Student: The target is a bacterial winged helix family transcriptional regulator: MKKIGIVIREIFPGLEIHLKEQTVYKDGIQIPFSHYEFFTLYYVAKHPGWVFTKKQIYEAVWKQPAENCEAVVTNTISHIRKKLDQENPKDGYIKTVVNSGYKFEA

The starting nanobody, numbered sequentially, is: EVQLVESGGGLVQAGGSLRLSCAASGSISNVHLAGWYRQAPGKQRVVVASILGSGTASYSNSVKGRFTISRDNAKNTVYLQMNSLKPEDTAVYYCWLLFEDYNEYWGQGTQVTVSS

Predicted complex (target, then binder):
């Protein structure tokens, strides 16, 4: 029988994602995230290296069938990038895969 | 508080099949995301399959087309059907559940060994 007692934090170089508190730390400094920004980051970070389409991200985070969702996901990713990777947003933690979508790479 | 118990692992020859089960001690109707991870000797634990509460499944490229994740809310169980197994699929497999209240749980792991 497995004990229950779960580490609820994703830790990467320069980045900590704390699921229970829904908080994000960049280089030790807490950065405010909205609900959808937090869960978009969390979802892709739980699947490092996986390429997700905008529709897949929308369904996972907004919990609704994807329809007319591309601008919402694009804006959410843009906000995350500005908060985490101000100098090189497209070469930071979330990478664009041309013609495919986004992936998390720490 | 939820406990997860994996079963269904074992030794199988290449090309064979196994079905892993992850039985939860409580209802899984409020599971937002479930996944199967694996850890091969000397390697990091990686996700191979995940399924949303809606039933939408996603897979790593290494298992896509061979593995199927599913869930049965009536039995409080998440499954991984593994077909066309290869020696590189040898690993300890862990189930993982993320509930809507953002509590996550891991199973103890079950060994899968694929001989050539």
């Amino acid at each position: 029988m497995k004990k229950i007692g779960i580490v609820i934090r994703e830790i990467f170089p320069g980045l900590e994602i704390h699921l229970k508190e829904q908080t994000v730390y960049k280089d030790g400094i807490q950065i405010p995230f909205s609900h959808y920004e937090f869960f978009t980051l969390y979802y892709v970070a739980k699947h490092p290296g996986w390429v997700f389409t905008k529709k897949q991200i929308y369904e996972a985070v907004w919990k609704q069938p994807a329809e007319n969702c591309e601008a919402v996901v694009t804006n959410t990713i843009s906000h995350i990038r500005k908060k985490l990777d101000q100098e090189n947003p497209k070469d930071g933690y979330i990478k664009t895969v041309v013609n495919s979508g986004y992936k998390f790479e720490a | 508080e939820v406990q997860l118990v994996e079963s269904g692992g074992g030794l199988v020859q290449a090309g064979g099949s196994l079905r892993l089960s992850c039985a939860a001690s409580g209802s899984i109707s409020n599971v937002h995301l479930a996944g199967w991870y694996r850890q091969a000797p000397g390697k990091q634990r990686v996700v191979v399959a995940s399924i949303l509460g809606s039933g939408t499944a996603s897979y790593s490229n290494s298992v896509k087309g061979r593995f199927t994740i599913s869930r049965d809310n009536a039995k409080n169980t998440v499954y991984l059907q593994m077909n066309s197994l290869k020696p590189e699929d040898t690993a300890v497999y862990y189930c993982w559940l993320l509930f809507e209240d953002y509590n996550e749980y891991w199973g103890q792991g079950t060994q899968v060994t694929v001989s050539s």

Tutor: All structures and binding outcomes here are computed, not measured.

Student: Binder Ser58 in CDR2 grazes target Tyr43, Trp50 and Gln56. In CDR3, Glu100 grazes target Lys63, and Tyr102 rests on Leu19 and Phe39. Is binding worse or better with Ser58→Met/Glu100→Asp/Tyr102→Trp?

Tutor: Far better, as predicted, so we keep all three. Met58 lies against target Trp50 and Phe52, Asp100 forms a salt bridge and backbone hydrogen bond with Lys63, and Trp102 meets His35, Phe39 and Lys63. Larger hydrophobic side chains probably cover these aromatic patches better, though no change is tested alone.

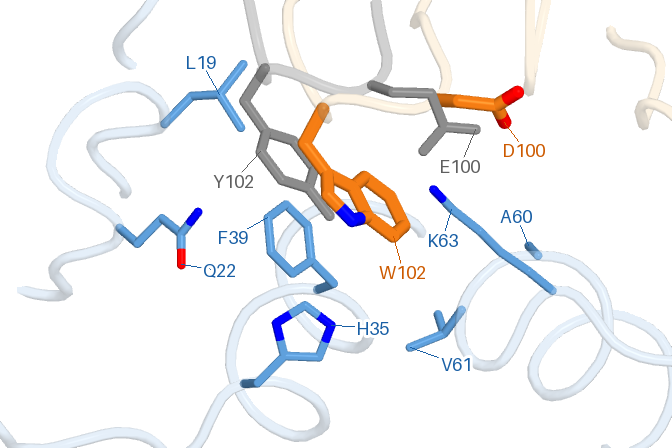
Tyr102→Trp/Glu100→Asp near target Phe39 and Lys63, with old side chains gray, new ones orange and target residues blue. These views use one predicted model apiece and draw its polar contacts as dashes; the text goes by what most predictions agree on, which may be fewer bonds.

Student: Binder Ser54 skims target Glu59, and Leu98 sits against Tyr42. Is Ser54→Thr/Leu98→Val a help, a hindrance or neither?

Tutor: A predicted help, and both carry forward. Thr54 makes no steady contact, and Val98 only brushes target Tyr42. Trp102 now reaches that ring, perhaps using the freed space, although its His35 contact and Asp100's salt bridge disappear.

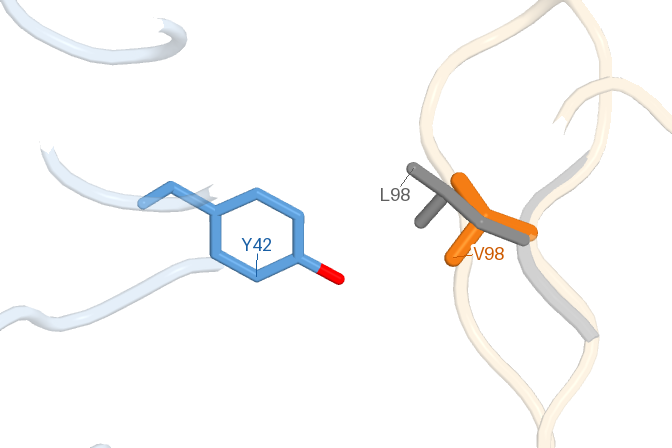
Leu98→Val beside target Tyr42.

Student: Binder Ser50 hydrogen-bonds to target His47 and touches Trp50; Thr56 grazes Gln56, and Tyr59 grazes Trp50. Does Ser50→Val/Thr56→Asp/Tyr59→Phe make it stick better?

Tutor: No, predicted binding is far worse than for the best design so far, with no reliable placement. Valine cannot make serine's hydrogen bond, which is one possible cause.

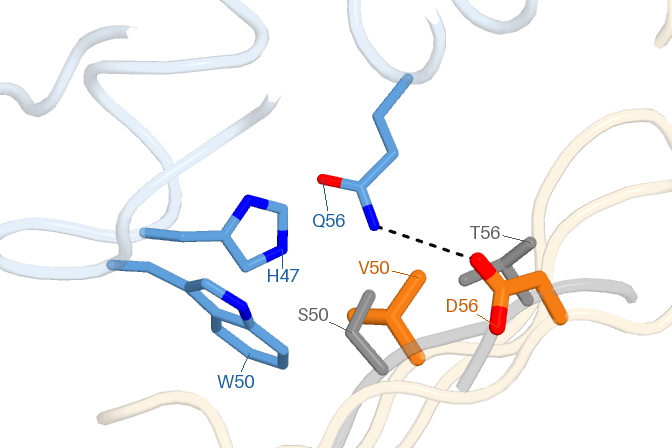
Ser50→Val/Thr56→Asp with target His47, Trp50 and Gln56.

Student: Besides Ser50's bond, binder Leu52 leans on target Tyr43, Val98 brushes Tyr42, and Asp101 brushes Lys63. Worse or better with Ser50→Thr/Leu52→Gln/Val98→Ser/Asp101→Glu?

Tutor: Far worse in the prediction, and the pose is uncertain. Threonine keeps a hydroxyl, but its methyl might crowd the site, and two hydrophobic side chains become polar.

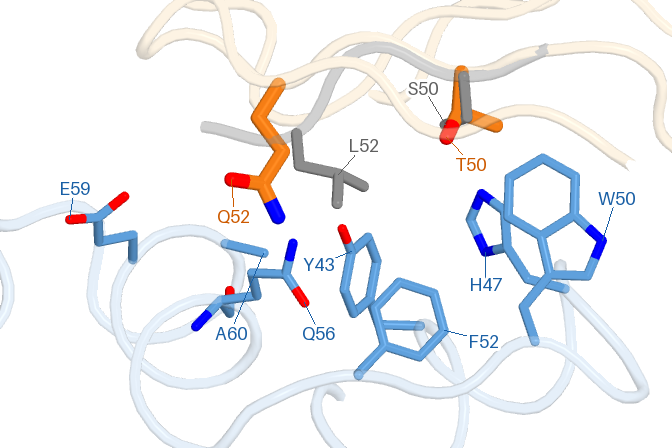
Leu52→Gln/Ser50→Thr laid onto the earlier pose, near target Tyr43 and His47.

Student: From those same contacts, what is your verdict on Leu52→Phe/Asp101→Val?

Tutor: A large predicted hindrance. The new ring reaches target Tyr43, Phe52 and Ala60, while Val101 grazes Lys20. But binder His32 in CDR1 loses its hydrogen bond to target Ala60's backbone, bonding to Lys63 instead. The bulkier ring may displace it.

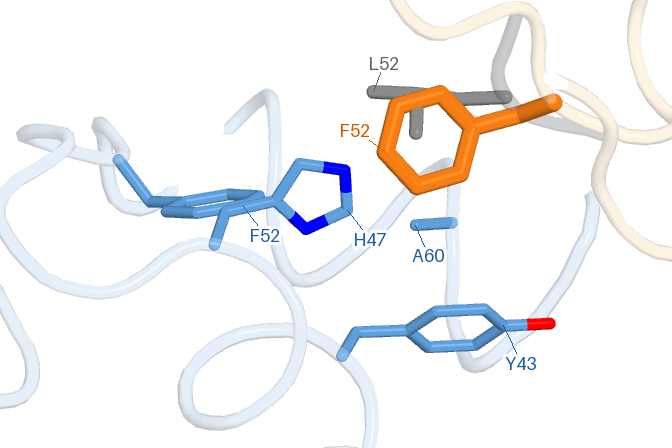
Leu52→Phe near target Tyr43 and Ala60, with the old binder laid onto the new pose.

Student: Binder Leu33 and Leu52 share target Tyr43. Met58 covers Trp50, Phe52 and Gln56, and Trp102 covers Phe39, Tyr42, Val61 and Lys63. Does Leu33→Phe/Leu52→Ser/Met58→Trp/Trp102→Leu improve binding?

Tutor: No, computed binding is much weaker, without a trustworthy pose. Four contact residues change size together, so blame cannot be assigned.

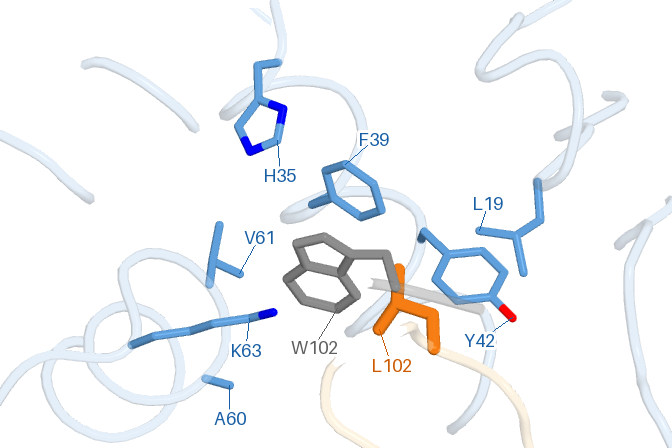
Trp102→Leu among target Phe39, Tyr42, Val61 and Lys63.

Student: Binder Trp96 lies along target Lys46 and His47, and Asp100 has its backbone bond to Lys63. Is binding worse or better with Trp96→Glu/Asp100→Trp/Trp102→Tyr?

Tutor: Predicted to be far worse. Glu96 gains a salt bridge with target Lys46, but Trp100 only skims Lys63. Tyr102 touches Leu19 and Phe39 and hydrogen-bonds to Lys63, giving up Tyr42 and Val61. New polar bonds apparently cannot replace the lost packing.

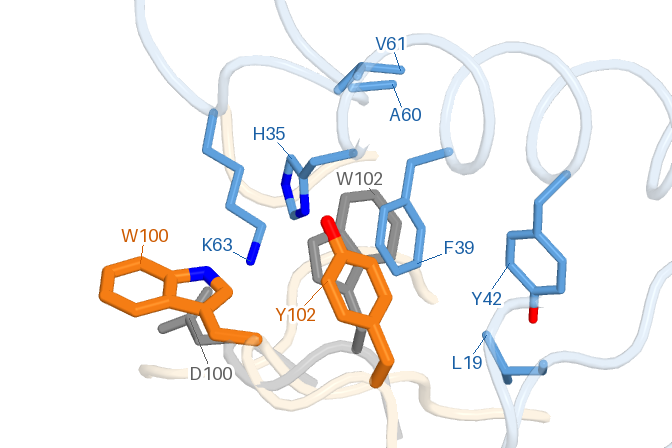
Trp102→Tyr/Asp100→Trp near target Phe39 and Lys63.

Student: With Met58 and Trp102 on their aromatic patches, is Met58→Ala/Trp102→Tyr a help or a hindrance?

Tutor: A major hindrance, by the prediction. The pose shifts, Ala58 retains only target Trp50, and Tyr102 sits on Leu19 and Phe39. Binder Tyr37 also loses its bond to Lys46's backbone. The smaller pair probably anchors less well.

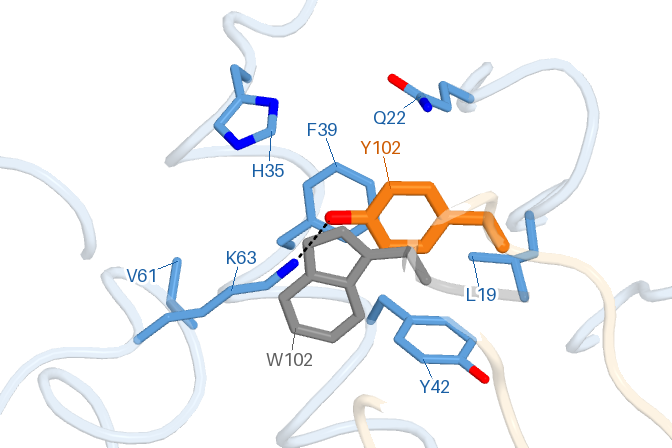
Trp102→Tyr near target Leu19, Phe39 and Tyr42.

Student: Binder Glu104 touches target Ile8 and Leu19, hydrogen-bonds to Tyr42 and forms a salt bridge with Lys46. Does Met58→Leu/Val98→Lys/Glu104→Trp make it stick better?

Tutor: No, modelled binding falls sharply, leaving no dependable pose. Removing an acid and adding a base near target Lys46 plausibly spoils the charge match.

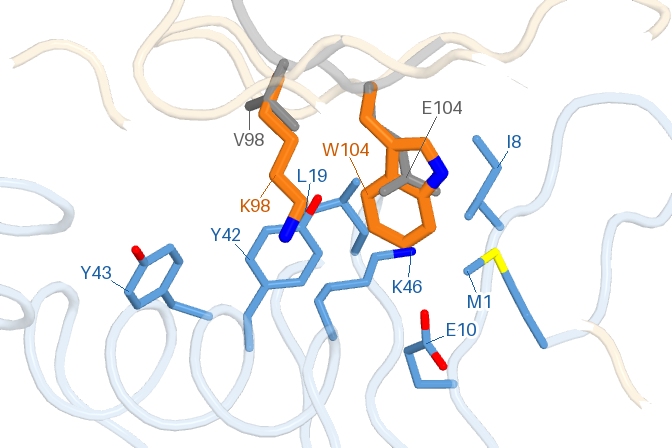
Glu104→Trp/Val98→Lys laid onto the earlier pose, near target Tyr42 and Lys46.

Student: Returning to the two aromatic patches, is Met58→Ser/Trp102→Tyr worse or better?

Tutor: Far worse, computationally. These starting residues reach only target Trp50, and Leu19 and Phe39, respectively. Asp100 regains its salt bridge, which suggests that bridge cannot substitute for the methionine and tryptophan together.

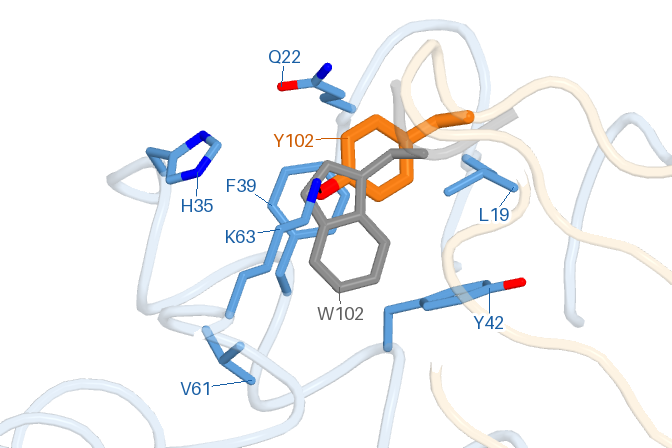
Trp102→Tyr beside target Phe39, Val61 and Lys63.

Student: Binder Leu33 rests on target Tyr43, Tyr59 skims Trp50, and Asp100 and Trp102 both meet Lys63. Your verdict on Leu33→Tyr/Tyr59→His/Asp100→Thr/Trp102→Tyr?

Tutor: A large predicted hindrance. Tyr33 adds target Tyr42 and His59 still skims Trp50, but Thr100 loses the backbone bond and Tyr102 keeps only Phe39. Met58 is intact, so keeping it is apparently not enough.

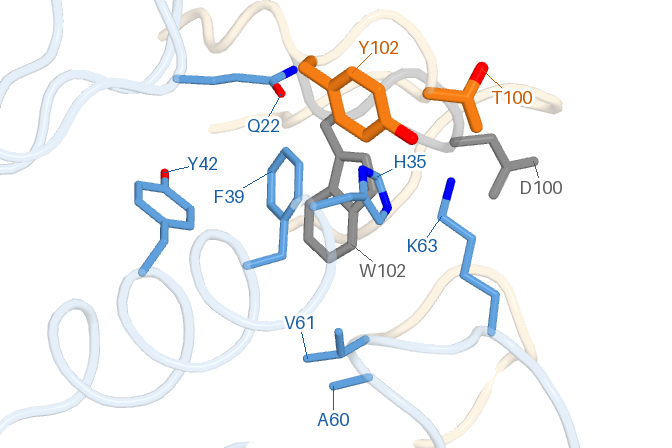
Trp102→Tyr/Asp100→Thr near target Phe39 and Lys63.

Student: Binder Leu33 and Leu52 touch target Tyr43, while Gly53 and Asn103 have no steady partners. Does Leu33→Ile/Leu52→Ile/Gly53→Ser/Asn103→Ser improve binding?

Tutor: Yes, it improves predicted binding and becomes the best design so far. Both isoleucines retain target Tyr43, and Ile52 adds Glu59 and Ala60; neither serine makes steady contact. Different branching at the same size may fit this helical surface better.

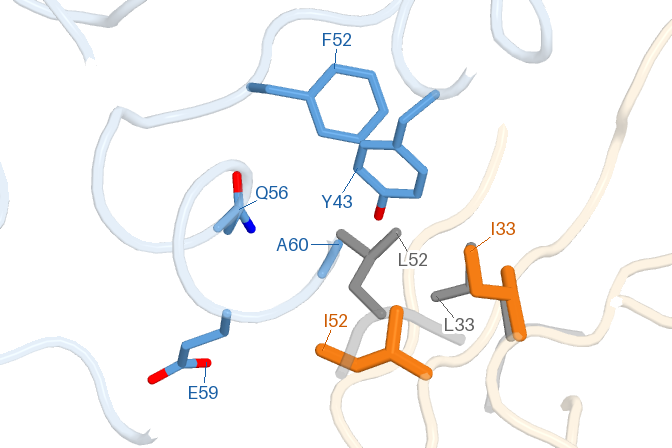
Leu52→Ile/Leu33→Ile with target Tyr43, Glu59 and Ala60.

Student: Binder His32 bonds to target Ala60 and touches Lys63, Thr54 grazes Glu59, Met58 spans its patch, and Val98 brushes Tyr42. Worse or better with His32→Asn/Thr54→Phe/Met58→Ala/Val98→Thr?

Tutor: Worse, as modelled. Phe54 gains target Glu59, Lys63, Gln64 and Pro65, and Thr98 still brushes Tyr42. However, Asn32 loses the hydrogen bond and Ala58 keeps only Trp50, losses that seem to outweigh the gains.

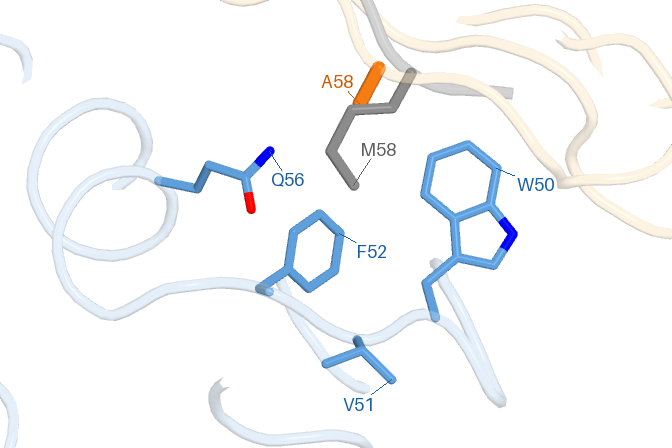
Met58→Ala near target Trp50, Phe52 and Gln56.

Student: Met58 and Trp102 still occupy the same patches. Does Met58→Phe/Trp102→Tyr help or hinder?

Tutor: It is expected to hinder greatly, and no convincing pose emerges. A rigid ring may fit less readily than flexible methionine, but every design with Tyr102 restored fares poorly, so that change could suffice.

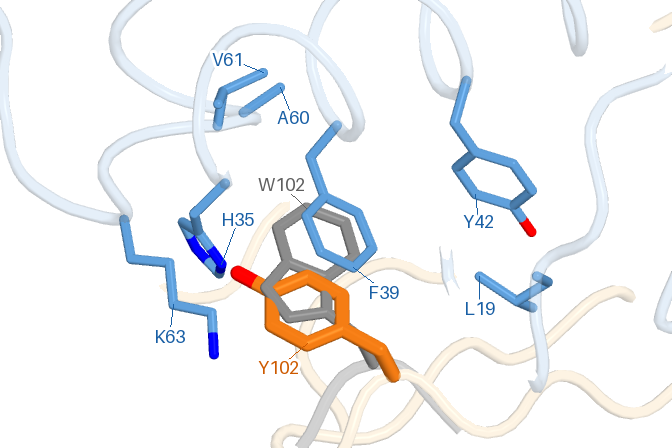
Trp102→Tyr with target Phe39, Tyr42 and Val61.

Student: Binder Ile33 touches target Tyr43, and Glu104 holds Tyr42 and Lys46 while lying near the like-charged Glu10. Does Ile33→Gly/Glu104→Leu make it stick better?

Tutor: No, predicted binding is far weaker, with no credible placement. Any relief from repulsion probably fails to offset losing Ile33's side chain and Glu104's polar bonds.

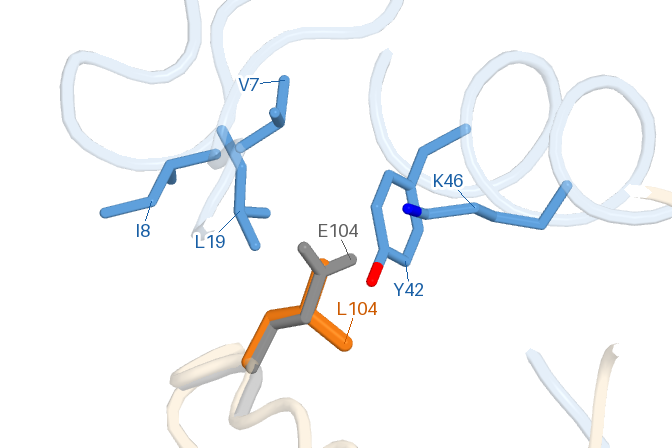
Glu104→Leu laid onto the earlier pose, near target Tyr42 and Lys46.

Student: Binder Tyr59 grazes target Trp50, and Val98 grazes Tyr42. Is binding worse or better with Tyr59→Phe/Val98→Tyr?

Tutor: Far worse, in the prediction. Phe59 still grazes target Trp50 and Tyr98 reaches Leu19, but Trp102 loses Tyr42 and Ile52 loses Tyr43. Bulk at 98 may crowd out the tryptophan.

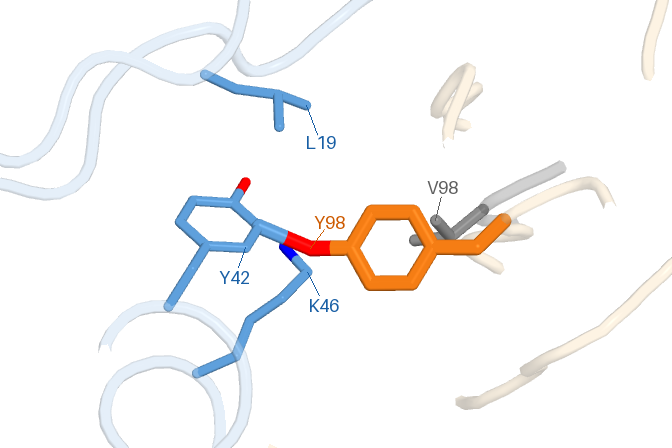
Val98→Tyr near target Leu19, Tyr42 and Lys46.

Student: Which design is best overall, and what does this target want?

Tutor: The one that adds Leu33→Ile/Leu52→Ile/Gly53→Ser/Asn103→Ser, predicted to bind far better than the start: EVQLVESGGGLVQAGGSLRLSCAASGSISNVHIAGWYRQAPGKQRVVVASIISTGTAMYSNSVKGRFTISRDNAKNTVYLQMNSLKPEDTAVYYCWLVFDDWSEYWGQGTQVTVSS

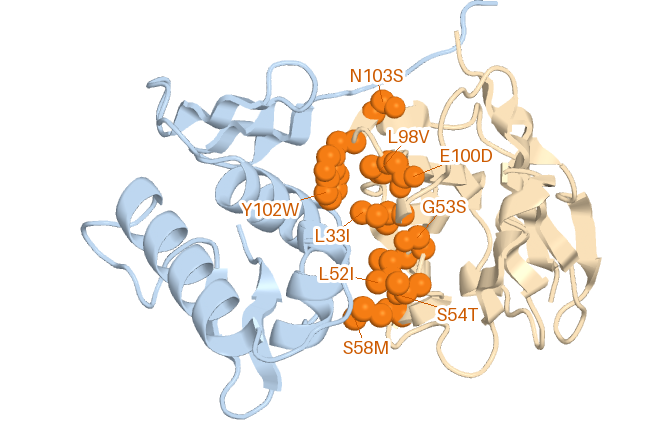
The final complex, target pale blue and binder pale orange, with side chains that differ from the start as orange spheres.

Tutor: The predictions favor hydrophobic coverage of the target's aromatic residues: binder Trp102 on Phe39 and Tyr42, flexible Met58 on Trp50 and Phe52, and Ile33 and Ile52 on Tyr43, with compact Val98 leaving room. Trp96 lies along target Lys46 and His47, and framework Val47 and Ser60 meet Trp50.

They also favor keeping the polar links: binder His32 to target Ala60, Tyr37 to Lys46, Ser50 to His47, Asp100 to Lys63, and acidic Glu104 to Tyr42 and Lys46. Since changes come in groups, individual roles remain inferences, but the predictions argue against shrinking 58 or 102, putting rings at 52 or 98, and replacing Ser50 or Glu104.